# Substitutions in a nanobody directed at a Shewanella TfoX C-terminal domain protein

The starting design is a 125-residue nanobody (VHH) that the modelling cannot place with confidence on its target, a TfoX C-terminal domain-containing protein from Shewanella. All structures and binding effects described here are computed, and none has been measured.

The target sequence, which may be a single domain of the protein, is: MNVDKLPGLGPKSTLWLNKIDIVTKDDLEKVGPVLTMIRLEREGFNPGLNMLYALVGAVEGIHWQEVARSRKAELVLALDSARELDKLS

The starting design is: QVQLQESGGGLVQPGGSLRLSCAASGFTSNVVLMSWVRQAPGEGREWVSYISWSLGATYYADSVKGRFTIARDNVKNTLYLLMDSLKSDDTAVYYCARVGARRVSGGGYKPYFVWGQGTQVTVSS

Modelled complex:
């Protein structure tokens, strides 16, 4: 299933994901939402937290608004942690 | 205070396998991620793999994907790195890192790292 068919991912999100070779849901699952955000940032995009929520929602089959409501603190810390690791490389 | 102790490094031939262990002791609350980071001779540090602690989601650098597996044992507070199909480019000191949350002024949290001492992996003929 292409990412453009996933709930919460629109045309802008799809273009950004395709730029980093994430075309299908399987591609997204193999990379994972957090590392996907890091790769988007490395590519020069500026994804916001709503993008992270949408990526998690697309992988897990839940609405991004529910992800934002229930998991914001966890995901913010995970993303910030991944950014610190990425600075090492 | 958390302390990390790596083990399982050694000398192995190309194509070989190793299992690294990272035993965590001390206070272990507020863990966000645990990770493996390596440093080859004369190089900077390079993250290898990390696991989101609460979700169990695993992440790999492109250079190791398909060859390395990160795993955890929450009962033993131990993180593993299973390394298969080792190449000479994998020669490095491998560090375990625990990334926790530290409260900061103004009521937020920021990540902070605790590092192990490292274990040497050498892949040579």
């Amino acid at each position: 299933m292409n990412v453009d068919k996933l709930p919460g991912l629109g045309p802008k999100s799809t273009l950004w994901l395709n730029k980093i070779d994430i075309v299908t849901k399987d591609d997204l699952e193999k990379v994972g939402p957090v590392l996907t955000m890091i790769r988007l940032e490395r590519e020069g995009f500026n994804p916001g937290l709503n993008m992270l929520y949408a990526l998690v929602g697309a992988v897990e089959g839940i609405h991004w608004q529910e992800v934002a409501r229930s998991r914001k603190a966890e995901l913010v810390l995970a993303l910030d942690s991944a950014r610190e690791l990425d600075k090492l490389s | 205070q958390v302390q990390l102790q790596e083990s399982g490094g050694g000398l192995v031939q190309p194509g070989g396998s190793l299992r690294l262990s990272c035993a965590a002791s001390g206070f272990t609350s507020n863990v966000v991620l645990m990770s493996w980071v390596r440093q080859a001779p004369g190089e900077g540090r390079e993250w290898v793999s990390y696991i989101s602690w609460s979700l169990g989601a695993t992440y790999y650098a492109d250079s190791v994907k398909g060859r390395f597996t990160i795993a955890r044992d929450n009962v033993k507070n131990t993180l593993y790195l299973l390394m298969d199909s080792l190449k000479s480019d994998d020669t490095a000191v491998y560090y375990c890192a625990r990334v926790g949350a530290r409260r900061v002024s103004g009521g937020g949290y920021k990540p902070y790292f605790v590092w192990g001492q490292g274990t040497q992996v050498t892949v040579s003929s």

Residues are numbered sequentially along each chain, not by an antibody scheme. Each trial modifies the current lead, the best design up to that point, and is compared with it.

## 1. Ser52 to Ile

If we change Ser52 to Ile in CDR2, we see far tighter predicted binding. The nanobody now takes up a defined position, with Ile52 resting against the target's Val34 and Ala78. These two helical residues offer a nonpolar surface, which a branched hydrocarbon probably covers better than a small, polar serine can. The variant becomes the current lead.

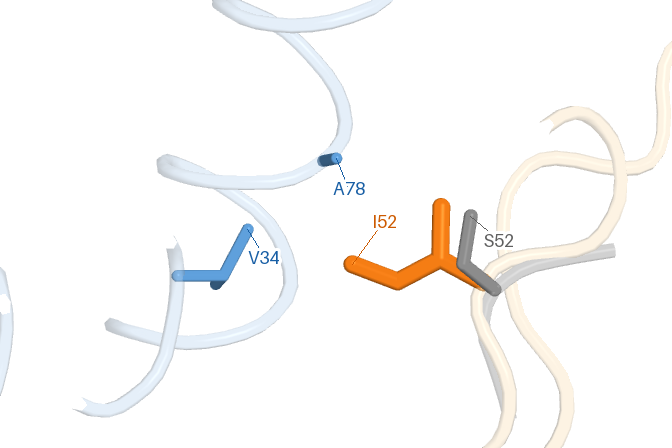
Ser52 to Ile is shown with the old side chain in gray, the new one in orange, and target residues Val34 and Ala78 in blue. The close-ups each come from a single predicted structure, whose polar contacts are dashed; a bond that most other predictions lack is treated as absent in the text.

## 2. Val32 to Lys and Tyr50 to Arg

With Val32 changed to Lys and Tyr50 to Arg, the binder falls far short of the current lead in the predictions. In the lead, Val32 of CDR1 touches the target's Leu77 and Ala78, while Tyr50 of CDR2 covers its Ala82 and Leu85. The variant has no reliable placement. Long, charged side chains plausibly suit these nonpolar patches poorly, although the two effects cannot be separated. Neither substitution is kept.

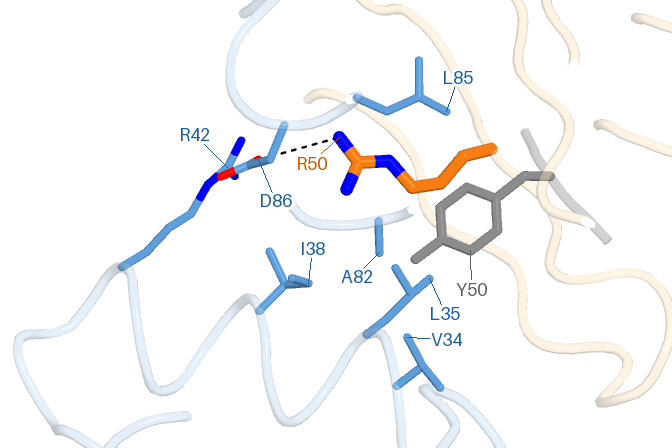
Tyr50 to Arg is shown among target residues including Val34, Leu35, Ala82 and Leu85.

## 3. Tyr109 to Thr

Changing Tyr109 to Thr in CDR3 is expected to leave binding about the same. The tyrosine lies against the target's Leu77, whereas the shorter threonine only grazes it. The aromatic contact therefore appears dispensable, and the current lead stands.

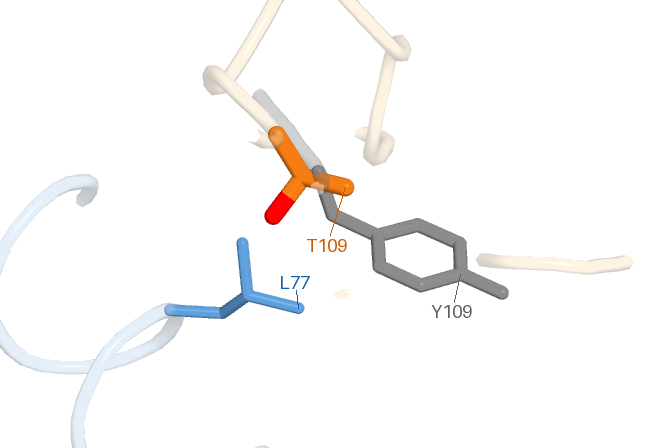
Tyr109 to Thr is shown beside the target's Leu77.

## 4. Ser54 to Glu

The substitution of Ser54 to Glu in CDR2 is roughly neutral for modelled binding. Serine touches the target's Glu74 and forms a hydrogen bond with it; glutamate stays in contact but trades that bond for two neighbouring negative charges. The binder's Val99 and Tyr109 also lose their respective contacts with target Ser81 and Leu77. These changes look unfavourable, so the contacts do not explain the tolerance. The lead keeps Ser54.

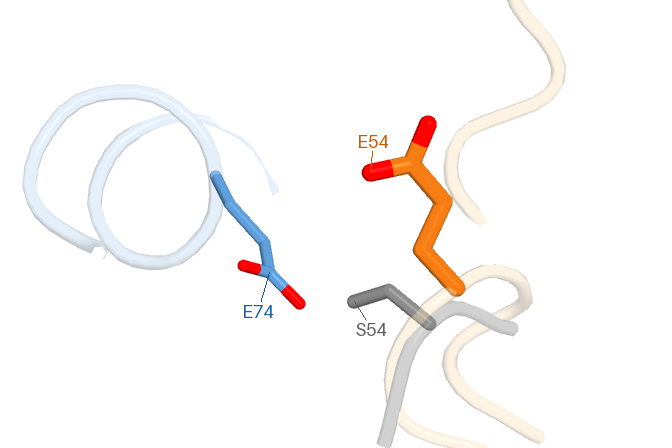
Ser54 to Glu is shown beside the target's Glu74.

## 5. Phe113 to Arg

Changing Phe113 to Arg in CDR3 gives looser predicted binding. Phenylalanine lies across the target's Glu84 and Leu85, while arginine forms a salt bridge with Glu84 and gives up Leu85. Elsewhere, the binder's Arg45 and Pro111 gain contacts with target Leu88 and Leu77, respectively, but its Val99, Ala101 and Tyr109 lose theirs along the same stretch of helix. The ion pair apparently does not repay the lost nonpolar packing, and Phe113 stays.

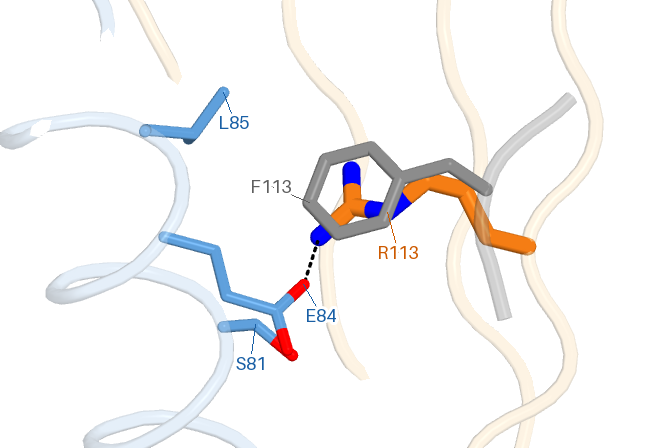
Phe113 to Arg is shown with the target's Ser81, Glu84 and Leu85.

## 6. Ala57 to Glu

With Ala57 changed to Glu in CDR2, the binder is predicted to outperform the current lead. Alanine makes no lasting contact with the target, and glutamate comes near the target's Glu60. Like charges ordinarily repel, so this contact does not account for the gain. Glu57 is carried forward alongside Ile52.

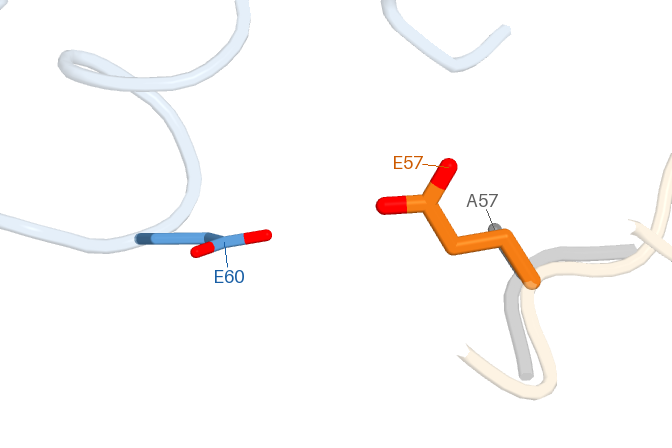
Ala57 to Glu is shown beside the target's Glu60.

## 7. Tyr50 to Lys and Phe113 to Leu

Changing Tyr50 to Lys and Phe113 to Leu is expected to weaken binding greatly. In the lead, both rings meet the target's Leu85, with Tyr50 also covering its Ala82 and Phe113 its Glu84. Without them, the model finds no dependable binding position. Loss of aromatic packing around Leu85 is a reasonable explanation, but neither substitution can be blamed individually. Both are set aside.

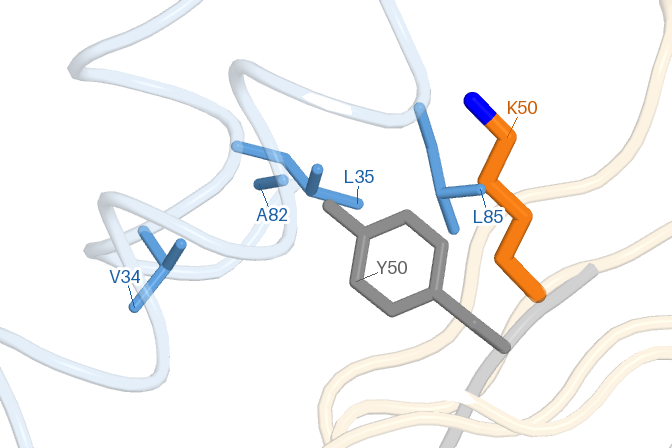
Tyr50 to Lys is shown with the target's Val34, Leu35, Ala82 and Leu85.

## 8. Tyr59 to Arg

The substitution of Tyr59 to Arg in CDR2 destabilizes the modelled complex. Tyrosine fits against the target's Gly32, Val34 and Leu35 and hydrogen-bonds to the Val34 backbone. Of these partners arginine retains only Leu35, adding a salt bridge to target Asp86 while approaching the positive charge of target Arg42. Nearby packing shifts, with gains at the binder's Tyr50 and Glu57 and losses at its Trp47, Ile52 and Leu55. The salt bridge seems a poor exchange for the ring and its hydrogen bond, and Tyr59 is retained.

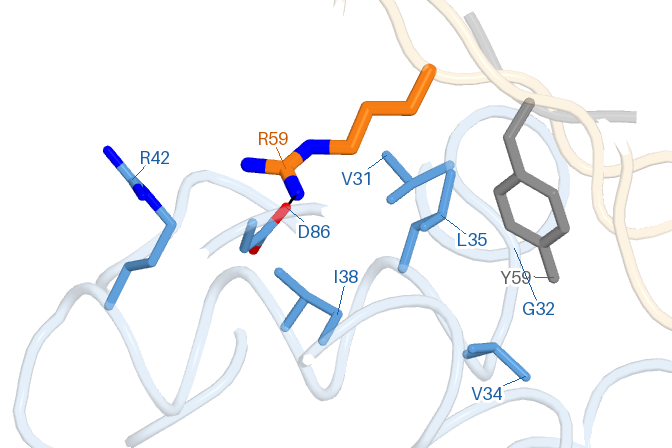
Tyr59 to Arg is shown among target residues including Gly32, Val34, Leu35, Arg42 and Asp86.

## 9. Ser54 to Gly and Pro111 to Leu

If we change Ser54 to Gly and Pro111 to Leu together, predicted binding becomes far tighter. Glycine gives up the hydrogen bond to the target's Glu74. In CDR3, proline touches target Asp80 and Ser81, whereas leucine touches only Asp80. The binder's Ile52 also parts from target Val34, and its Ala101 from target Leu77.

Such losses do not explain an improvement. Both substitutions give the backbone more freedom, which might let a loop settle more comfortably, but this trial alone cannot say which matters. Both enter the current lead.

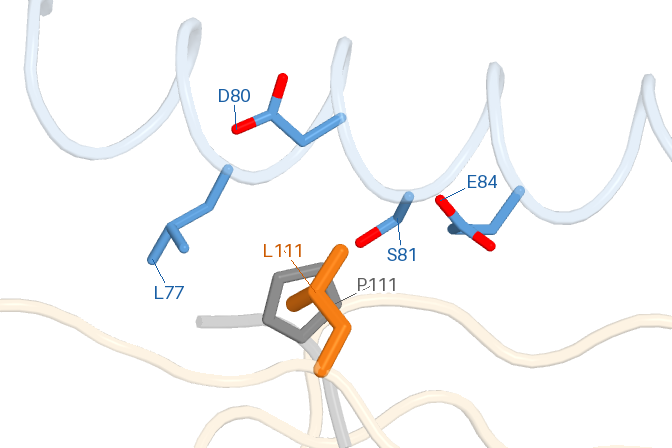
Pro111 to Leu is shown with the target's Leu77, Asp80, Ser81 and Glu84.

## 10. Gly54 to Ser

With Gly54 returned to Ser, the binder performs much like the current lead in the predictions. The hydrogen bond to the target's Glu74 reappears without evident benefit. Because this variant differs from the previous lead only by Leu111, it points to Pro111 to Leu as the source of the gain in trial 9. The lead keeps Gly54.

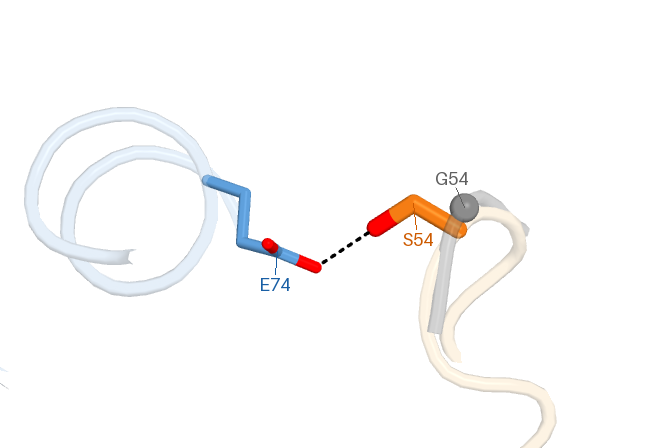
Gly54 to Ser is shown beside the target's Glu74.

## 11. Ile52 to Asp and Glu57 to Ala

Changing Ile52 to Asp and Glu57 to Ala is expected to weaken binding sharply. Aspartate still touches the target's Ala78, as isoleucine does, but setting a carboxylate against a methyl group probably strips away water without supplying a polar partner. Alanine removes the charge near target Glu60 and has no persistent contact, reversing the favourable substitution of trial 6. Either change may contribute to the loss, and neither is kept.

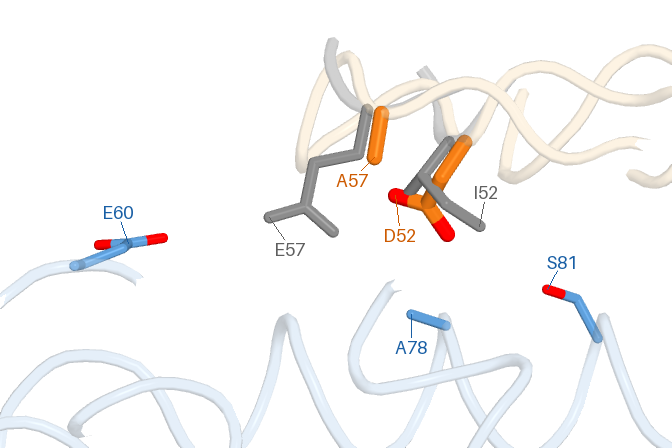
Ile52 to Asp and Glu57 to Ala are shown with the target's Glu60, Ala78 and Ser81.

## 12. Ser35 to Trp and Tyr59 to Ile

Together, Ser35 to Trp and Tyr59 to Ile are strongly destabilizing for computed binding. In the lead, the small Ser35 of CDR1 sits against the target's Leu85, and Tyr59 engages its Gly32, Val34 and Leu35. The variant cannot be positioned with confidence. Tryptophan may be too bulky for the site, and the isoleucine side chain cannot hydrogen-bond to the target backbone, but their shares in the loss are unknown. The lead is unchanged.

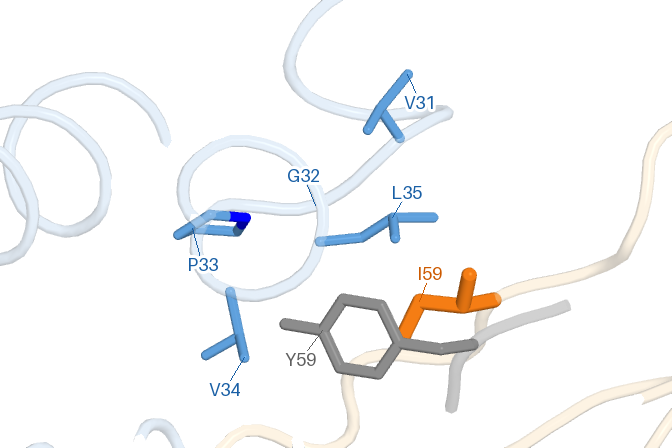
Tyr59 to Ile is shown with the target segment from Val31 to Leu35.

## 13. Val32 to His

Changing Val32 to His loosens predicted binding. In the current lead, valine meets the target's Leu77 and Ser81, about a helical turn apart. Histidine keeps only Leu77, although the binder's Leu111 gains a contact with target Glu84. The larger, more polar ring probably fits this part of the helix less well, and Val32 stays.

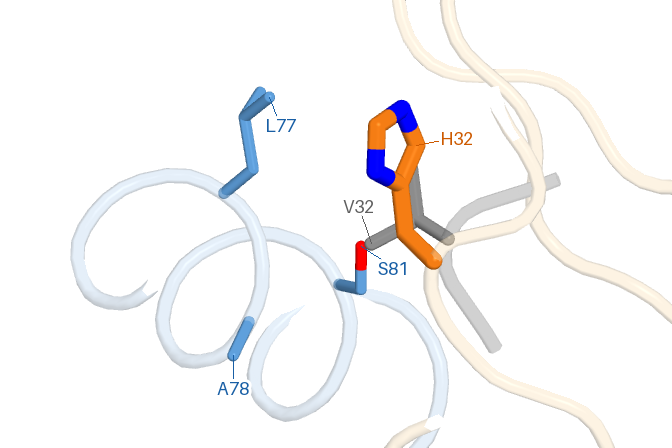
Val32 to His is shown with the target's Leu77, Ala78 and Ser81.

## 14. Leu33 to Ile and Leu55 to Gly

With Leu33 changed to Ile and Leu55 to Gly, the binder is predicted to roughly match the current lead. Position 33, in CDR1, keeps its contact with the target's Ser81 and exchanges target Leu85 for Ala82. In CDR2, Leu55 leans on target Glu74, which glycine scarcely reaches. Unless the effects cancel, position 33 accepts a similar aliphatic residue and the Leu55 side chain adds little. Neither substitution is adopted.

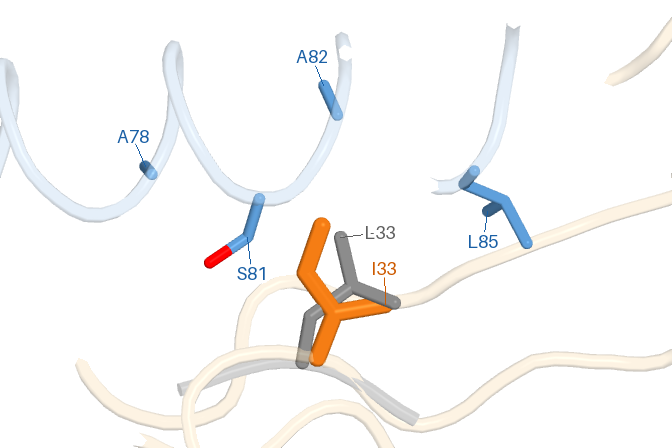
Leu33 to Ile is shown with the target's Ala78, Ser81, Ala82 and Leu85.

## 15. Glu57 to Thr

Changing Glu57 to Thr is expected to make little difference to binding. Threonine removes the negative charge near the target's Glu60 and forms no stable contact of its own. The advantage of glutamate over alanine thus seems not to require a charge. A polar side chain may simply suit this position, though the contacts do not establish that. Glu57 remains in the lead.

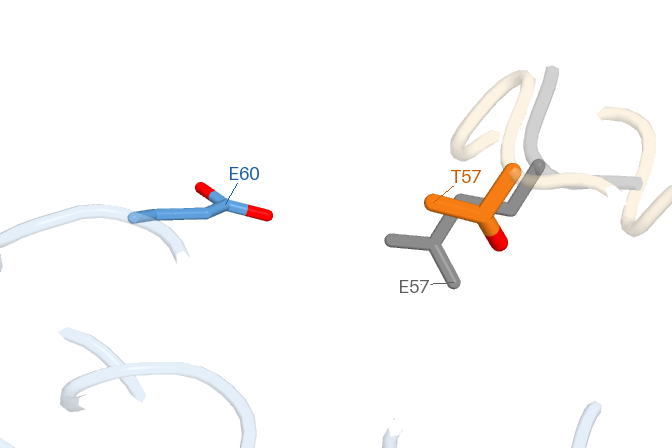
Glu57 to Thr is shown beside the target's Glu60.

## 16. Tyr50 to Phe and Tyr59 to Leu

The combination of Tyr50 to Phe and Tyr59 to Leu greatly destabilizes the modelled complex. Phe50 preserves the packing against the target's Ala82 and Leu85. Leu59, however, holds only target Leu35, losing Gly32, Val34 and the backbone hydrogen bond.

Elsewhere, the binder's Trp47 gains a hydrogen bond to target Asp86, and its Ile52 and Leu55 reach target Val34 and Leu75, respectively. Its Val37 leaves target Leu88, and its Glu57 is no longer near target Glu60. Taken with trial 8, the contacts make position 59 the likelier cause, but a role for the Tyr50 hydroxyl cannot be excluded. Both tyrosines stay.

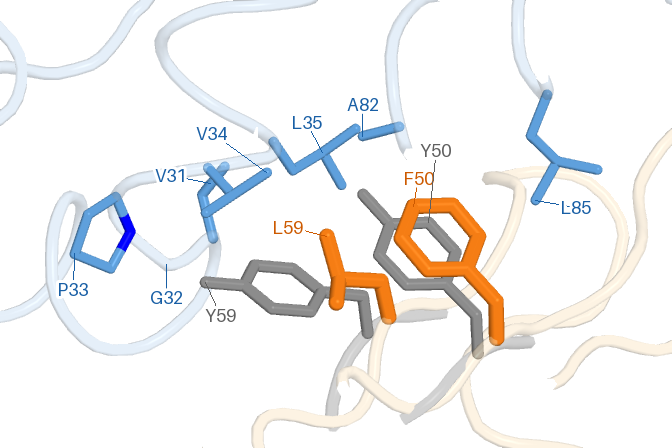
Tyr59 to Leu and Tyr50 to Phe are shown with target residues including Gly32, Val34, Leu35, Ala82 and Leu85.

## 17. Val32 to Met

If we change Val32 to Met, we see weaker predicted binding. Like histidine, methionine retains the target's Leu77 and loses its Ser81, while the binder's Leu111 picks up target Glu84. Since methionine is nonpolar, the shared result suggests that valine's compact shape matters and that hydrophobicity alone is insufficient. The substitution is not kept.

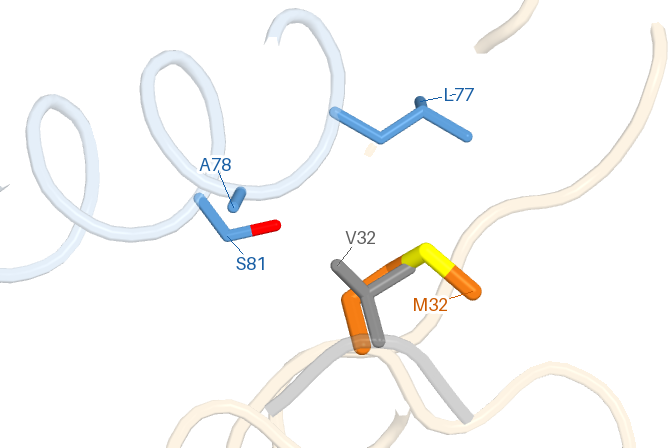
Val32 to Met is shown with the target's Leu77, Ala78 and Ser81.

## The resulting design

The best design overall is that of trial 9, which carries Ser52 to Ile, Ser54 to Gly, Ala57 to Glu and Pro111 to Leu. It is predicted to bind far better than the start, and its interface is modelled with confidence.

Its sequence is: QVQLQESGGGLVQPGGSLRLSCAASGFTSNVVLMSWVRQAPGEGREWVSYIIWGLGETYYADSVKGRFTIARDNVKNTLYLLMDSLKSDDTAVYYCARVGARRVSGGGYKLYFVWGQGTQVTVSS

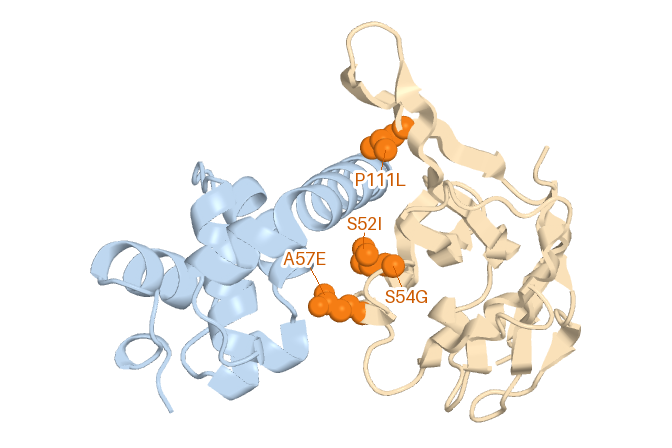
The whole final complex is shown with the target in pale blue, the binder in pale orange, and side chains that differ from the start as orange spheres.

## What the target asks of a binder

The predictions favour nonpolar coverage of the target's helical surface from Leu77 to Leu88 and of the neighbouring Val34 and Leu35. On the binder, the clearest preferences are a hydrophobic isoleucine at 52, a compact valine at 32, phenylalanine at 113, and tyrosine at 59, which combines packing with a hydrogen bond to the target backbone. Leucine is strongly favoured over proline at 111, for reasons the contacts leave open. An aromatic residue at 50, an aliphatic one at 33 and a small one at 35 also seem suitable, though that evidence comes only from paired substitutions.

The framework adds contacts that no trial tests directly. The binder's Val37 and Trp115 meet target Leu88, and its Trp47 lies against target Leu35 and Leu85. Its Asp62 forms a salt bridge with target Arg39, and its Lys65 hydrogen-bonds to the backbone of target Lys30.

There is more latitude at binder positions 54, 109 and probably 55, while 57 does about as well with threonine as with glutamate. The predictions disfavour larger residues at 32, the loss of Tyr59, and charged side chains at the main nonpolar contacts, even where the new charge forms a salt bridge.